Student: How does a small binder grip a site where greasy valines and a proline lie among charged side chains, next to a strand whose backbone needs hydrogen-bond partners? The target is an IraD/Gp25-like domain-containing protein from Pseudomonadota.

Its sequence is: MTTPITYTSITAAHWQPALGTSGAVVEGLRDIDQSIRIILTTPKGADAHRPDFGSNLHLYIDWPVNRVTPHLVRETVDALRRWETRISVVQVQVLIEESQIRVRVQWRVADGVTQLTEVPYARAA

The starting minibinder, of 64 residues, is: SKFEKLLDVIYDYLAEKKGEEYAHAYVNILEDDAKDDFELLLELLIIFGFTEEEYKEIMEKFNQ

A model of the two together, with the target as the first chain:
Amino acid sequence: MTTPITYTSITAAHWQPALGTSGAVVEGLRDIDQSIRIILTTPKGADAHRPDFGSNLHLYIDWPVNRVTPHLVRETVDALRRWETRISVVQVQVLIEESQIRVRVQWRVADGVTQLTEVPYARAA
Amino acid sequence: SKFEKLLDVIYDYLAEKKGEEYAHAYVNILEDDAKDDFELLLELLIIFGFTEEEYKEIMEKFNQ
């Protein structure tokens, strides 16, 4: 059976809250948000106990903005899939706004609403 | 193969919209990550931030 892959089928949030959704769910989502931020802002090698932890986003800091996007998107997806296994990555966007580059991640847990985390990356050259 | 056809369509689309250097970099990354899996390539287009309009245009050209 071929699952139709459409833009809506990937980006739609199919969330039904469990009975008793509470502050524990909110705390779990905040923990994941913080984990994503840490993963994306920690250069691989910076944690001596876990030298593979983090991302290689820092390797692209001096790259031209007109070439950097596919590398930032790929590395973001790879790092999150490696280190934040509680989520499905829905979409990654690189936002270039005048002199700033931000990485926007849309994610969800299996039965939750799509969440959004934005991480500052760099000043655009 | 339809995988290769889709990559060609993506390349042409991006080269027209963003330039050949951008298209080459993007397609190389998509090809490496999709590993000849056509359905994964479709998913990667969306995960990698292509807009709904871009996805529609690419798929219209692919289906021609």
């Amino acid at each position: 059976m071929t699952t139709p892959i459409t833009y809506t089928s990937i980006t739609a949030a199919h969330w039904q809250p469990a009975l008793g959704t509470s502050g524990a769910v909110v705390e779990g989502l905040r923990d994941i948000d913080q984990s994503i931020r840490i993963i994306l802002t920690t250069p691989k090698g910076a944690d001596a106990h876990r030298p593979d932890f983090g991302s290689n986003l820092h390797l692209y800091i001096d790259w031209p903005v007109n070439r950097v996007t596919p590398h930032l998107v790929r590395e973001t997806v790879d790092a999150l899939r490696r280190w934040e296994t509680r989520i499905s990555v829905v979409q990654v966007q690189v936002l270039i706004e005048e002199s700033q580059i931000r990485v926007r991640v849309q994610w969800r847990v299996a039965d939750g609403v799509t969440q959004l985390t934005e991480v500052p990356y760099a000043r655009a050259a | 193969s339809k995988f290769e056809k889709l990559l060609d369509v993506i390349y042409d689309y991006l080269a027209e919209k963003k330039g050949e250097e951008y298209a080459h970099a993007y397609v190389n990354i998509l090809e490496d990550d999709a590993k000849d899996d056509f359905e994964l390539l479709l998913e990667l287009l969306i995960i990698f931030g292509f807009t709904e309009e871009e996805y529609k245009e690419i798929m219209e050209k692919f289906n021609q």

Tutor: It has to match shape, charge and backbone geometry together. All structures and binding changes here come from prediction, not measurement. Each mutant is made from, and compared with, the best design so far, called the template.

Student: Does the G49->N mutant bind more tightly than the starting template?

Tutor: No, predicted binding is far weaker. G49, in a binder loop, forms a backbone-to-backbone hydrogen bond with target V92. With asparagine, the binder cannot be placed reliably, so the new contacts are unknown. The loop may need glycine's small size or unusual backbone angles.

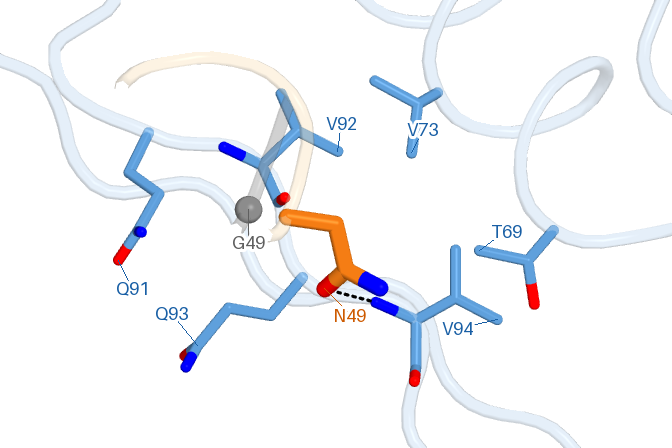
G49->N, with the old residue gray, the new one orange, and target residues including Q91, V92 and Q93 blue. Each close-up shows one of several predicted models, with close polar atoms joined by dashes; a bond that most other predictions lack is treated as absent in the text.

Student: Does E21->I enhance binding?

Tutor: No, it is predicted to reduce it. E21, on binder helix 2, forms a salt bridge with target R67. Isoleucine still rests against that arginine, but nonpolar contact apparently cannot replace the charge pairing.

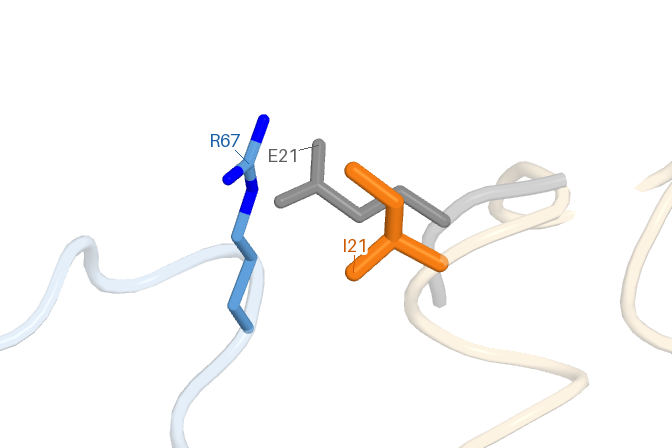
E21->I beside target R67.

Student: Could L42->E weaken the interaction?

Tutor: Unlikely; it is expected to stay similar. L42, on binder helix 3, leans on target I5, while glutamate finds no lasting partner. That contact seems dispensable, and the template stays as it is.

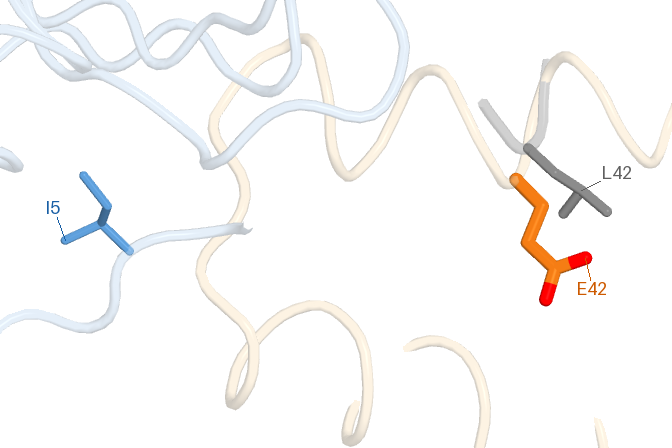
L42->E beside target I5.

Student: Does Y26->M give tighter binding than the template?

Tutor: Yes, far tighter in the prediction, and this mutant becomes the template. Both side chains reach from helix 2 to target P70, but now binder A25 meets that proline too. A slender, flexible methionine may let the helix settle where the rigid ring does not.

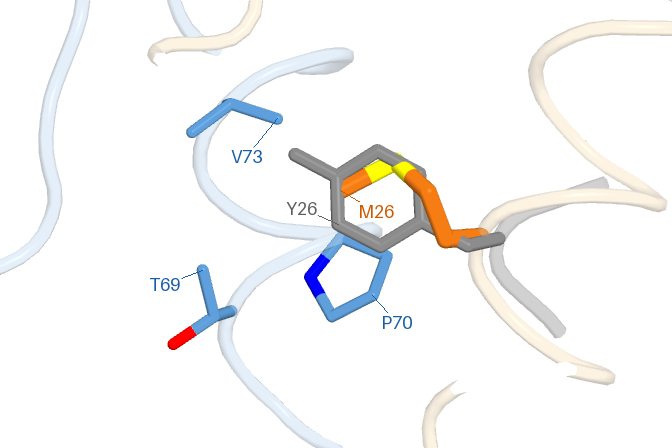
Y26->M with target T69, P70 and V73.

Student: Does F48->V enhance binding?

Tutor: No, it sharply reduces modelled binding. F48, on binder helix 3, spans target V73, R74 and V77, whereas valine reaches only V73. Binder E21 also loses a hydrogen bond to target N66, and binder I29 and I47 lose contact with target H71 and V77, respectively. Valine probably underfills this space, loosening the surrounding interface.

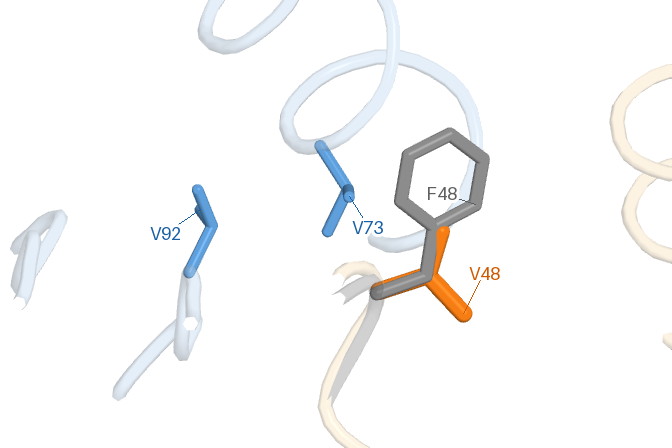
F48->V with target V73 and V92, the old binder overlaid on the new pose.

Student: Could I47->A weaken the interaction?

Tutor: Unlikely; computed binding stays similar, and the template keeps I47. Alanine gives up the side-chain contact with target V77 but retains the backbone hydrogen bond to target V92. This helix 3 position seems to contribute mainly through its backbone.

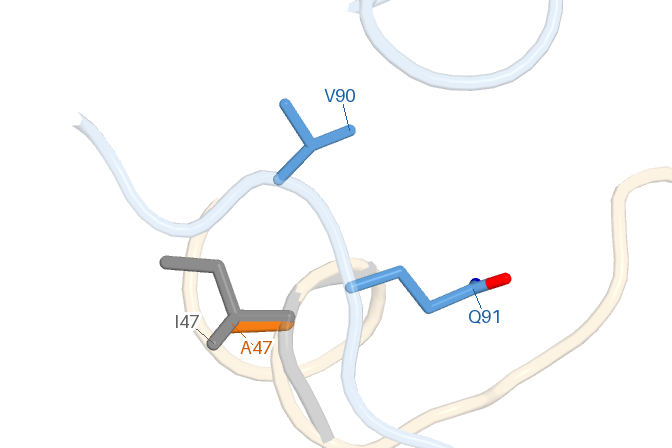
I47->A with target V90 and Q91, the old binder overlaid on the new pose.

Student: Does the Y22->I mutant bind more tightly?

Tutor: No, predicted binding is much weaker. The tyrosine, on helix 2, lies against target T69 and P70. Isoleucine instead meets target N66, R67 and P70, and binder E21 loses its hydrogen bond to N66. These shifts alone do not establish why the drop is so large.

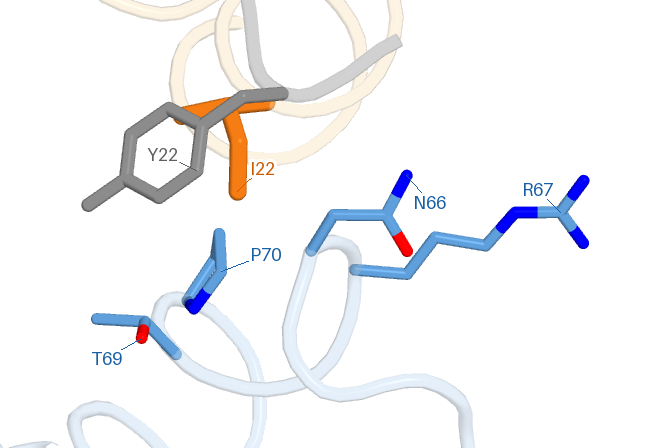
Y22->I with target N66, R67, T69 and P70.

Student: Does F48->Y enhance binding?

Tutor: Yes, it enhances predicted binding, so Y48 joins M26 in the template. The ring still covers target V73, R74 and V77. A hydroxyl may suit the partly polar surroundings of the arginine, though no new contact explains the gain. Binder E21 loses its bond to target N66 here too, so that bond appears inessential.

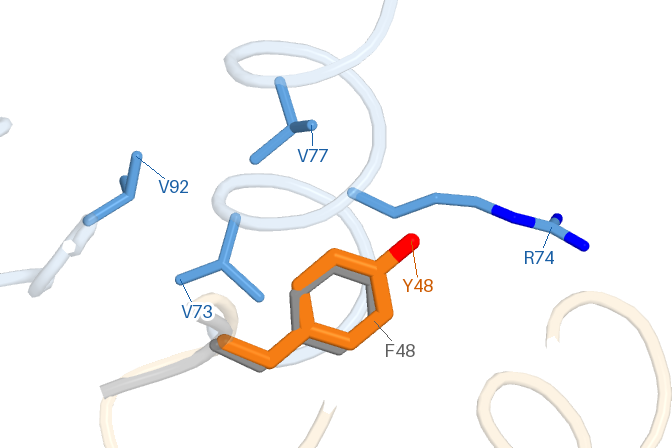
F48->Y with target V73, R74, V77 and V92.

Student: Could Y22->T weaken the interaction?

Tutor: Unlikely; it is predicted to stay similar, and Y22 remains. Threonine trades the ring's contacts with target T69 and P70 for a hydrogen bond to the backbone of target N66, which may compensate.

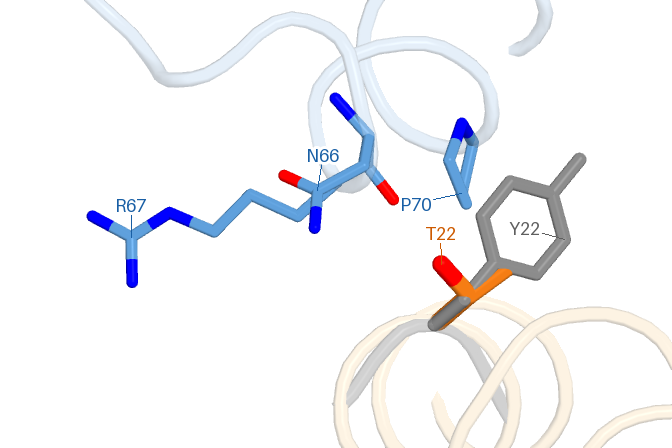
Y22->T with target N66, R67 and P70, the old binder overlaid on the new pose.

Student: Does the L40->N swap tighten binding?

Tutor: No, computed binding is essentially unchanged, and the swap is not kept. Neither side chain at this helix 3 position makes steady contact with the target, which probably explains the indifference.

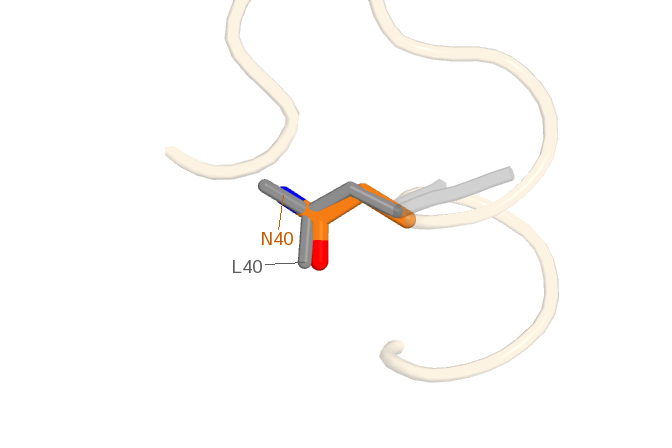
L40->N, with no target residue near enough to draw.

Student: Does T51->Q enhance binding?

Tutor: No, predicted binding is about the same, so T51 stays. This loop threonine only grazes target Q93. Glutamine hydrogen-bonds to target Q91, and binder E21 regains its bond to target N66. Such bonds may gain little because they replace bonds to water.

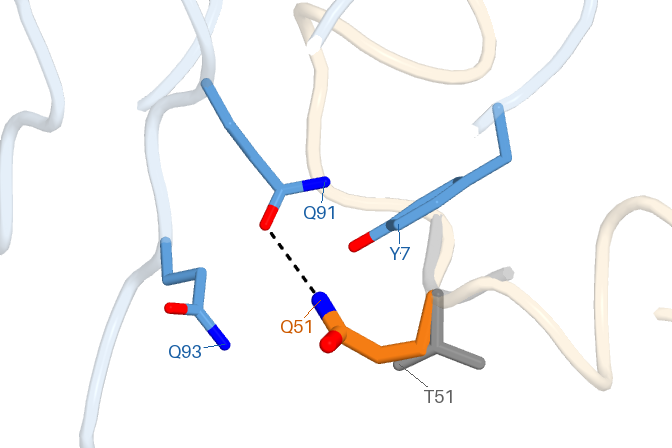
T51->Q with target Y7, Q91 and Q93, the old binder overlaid on the new pose.

Student: Could E43->P weaken the interaction?

Tutor: Yes, it is expected to weaken it. Binder E43 has no lasting target partner, and proline merely brushes target I10. Proline lacks the amide hydrogen that a helix uses, so it may distort helix 3, which presents binder I46, I47 and Y48.

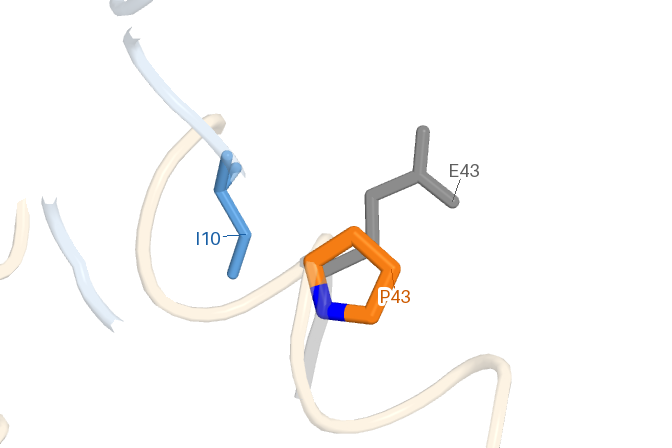
E43->P near target I10, the old binder overlaid on the new pose.

Student: Does the Y22->F mutant bind more tightly than the template?

Tutor: No, modelled binding is essentially unchanged, and the template stands. Phenylalanine covers target T69 and P70 as tyrosine does, suggesting that the hydroxyl adds little here.

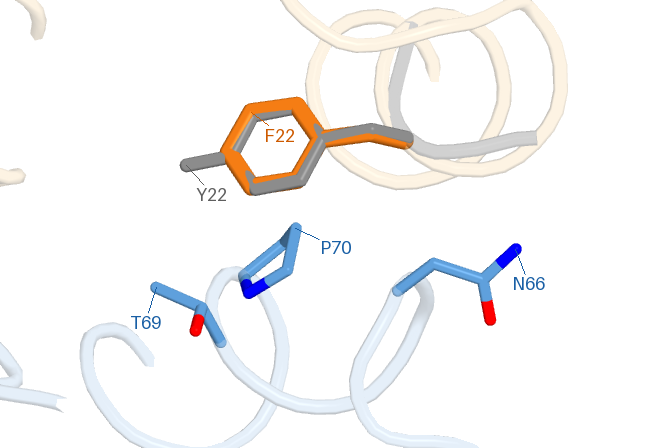
Y22->F with target N66, T69 and P70.

Student: Does M26->L enhance binding?

Tutor: No, it greatly reduces predicted binding. Both residues touch target P70, so the contacts do not explain the difference. Since tyrosine also fares much worse than methionine, an unbranched, flexible chain may fit where a fork or a ring is awkward.

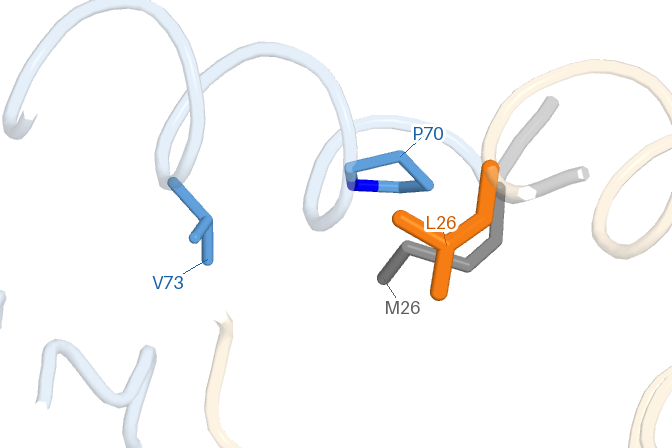
M26->L with target P70 and V73.

Student: Could D33->K weaken the interaction?

Tutor: Unlikely; it is predicted to strengthen it, and K33 enters the template. The aspartate, on helix 2, forms a salt bridge with target R74, but in the starting design it also sits near the like charge of target D78. Lysine pairs with D78 while lying along R74, plausibly keeping an attraction and removing the repulsion between acids.

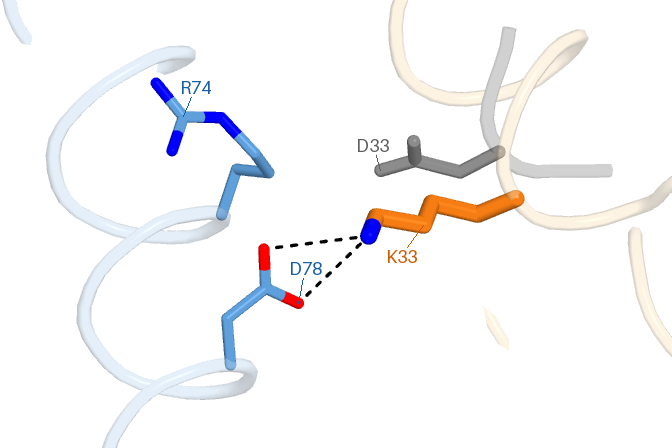
D33->K with target R74 and D78.

Student: Does Y22->V give tighter binding?

Tutor: No, predicted binding is essentially unchanged, so Y22 stays. Valine keeps contact with target P70 and loses target T69. Valine and threonine branch near the backbone as isoleucine does, so neither branching nor ring loss explains isoleucine's result. That swap is made on a template with F48, which also complicates the comparison.

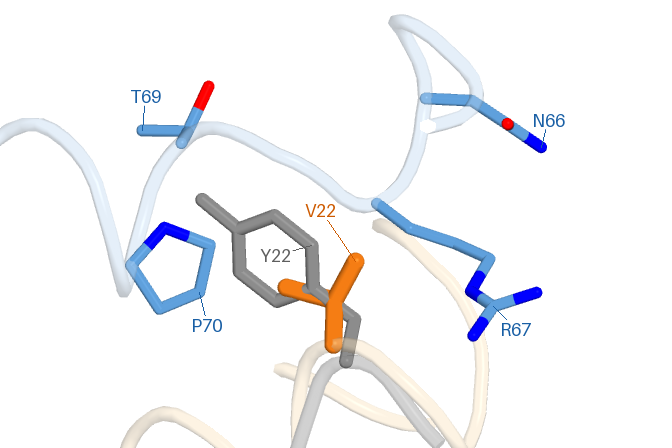
Y22->V with target N66, R67, T69 and P70.

Student: Does Y48->W enhance binding?

Tutor: No, computed binding falls steeply. Tryptophan retains target V73 and R74 but misses V77. Binder A25 also parts from target P70, and binder K33 no longer lies along target R74. The double ring may be too bulky, nudging helix 2 out of place.

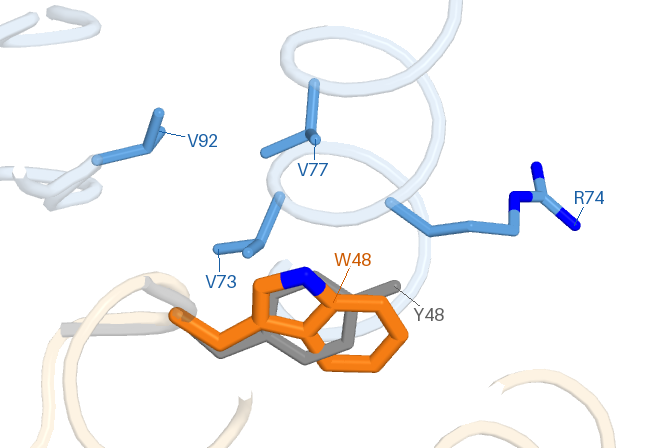
Y48->W with target V73, R74, V77 and V92, the old binder overlaid on the new pose.

Student: Could K33->R weaken the interaction?

Tutor: Unlikely; it is expected to stay similar, and K33 remains. Arginine preserves the salt bridge to target D78 and the contact with target R74, although it brings its positive charge near R74's. Either basic side chain seems to serve.

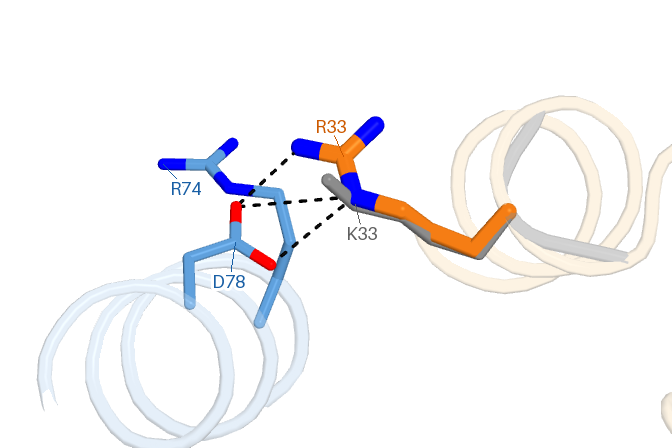
K33->R with target R74 and D78.

Student: Which design is best overall?

Tutor: The one carrying Y26->M, F48->Y and D33->K, which is predicted to bind far better than the start, with a confidently modelled interface.

Its sequence is: SKFEKLLDVIYDYLAEKKGEEYAHAMVNILEDKAKDDFELLLELLIIYGFTEEEYKEIMEKFNQ

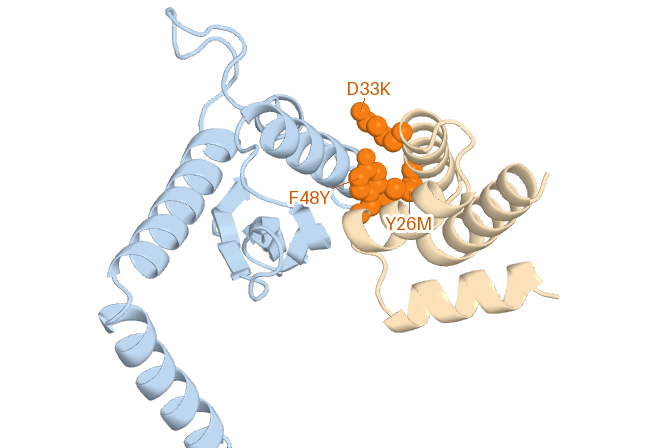
The whole final complex, with the target pale blue, the binder pale orange, and binder M26, K33 and Y48 as orange spheres.

Student: What does this target want from a binder?

Tutor: Along the target's helix, the predictions favor a single aromatic ring at binder position 48, preferably tyrosine, across target V73, R74 and V77. They favor methionine at 26, joining binder Y22, A25 and I29 around target P70. For charges, they prefer an acid at binder 21 facing target R67 and a base at binder 33 facing target D78. Along the target's strand, binder I47 and G49 make backbone hydrogen bonds to target V92, and the backbones of binder I46 and F50 bond to target Q91.

The predictions disfavor valine or tryptophan at binder 48, leucine or tyrosine at 26, isoleucine at 21 or 22, proline at 43, and asparagine in place of G49. They tolerate phenylalanine, threonine or valine at 22, as well as the swaps tried at 40, 42, 47 and 51.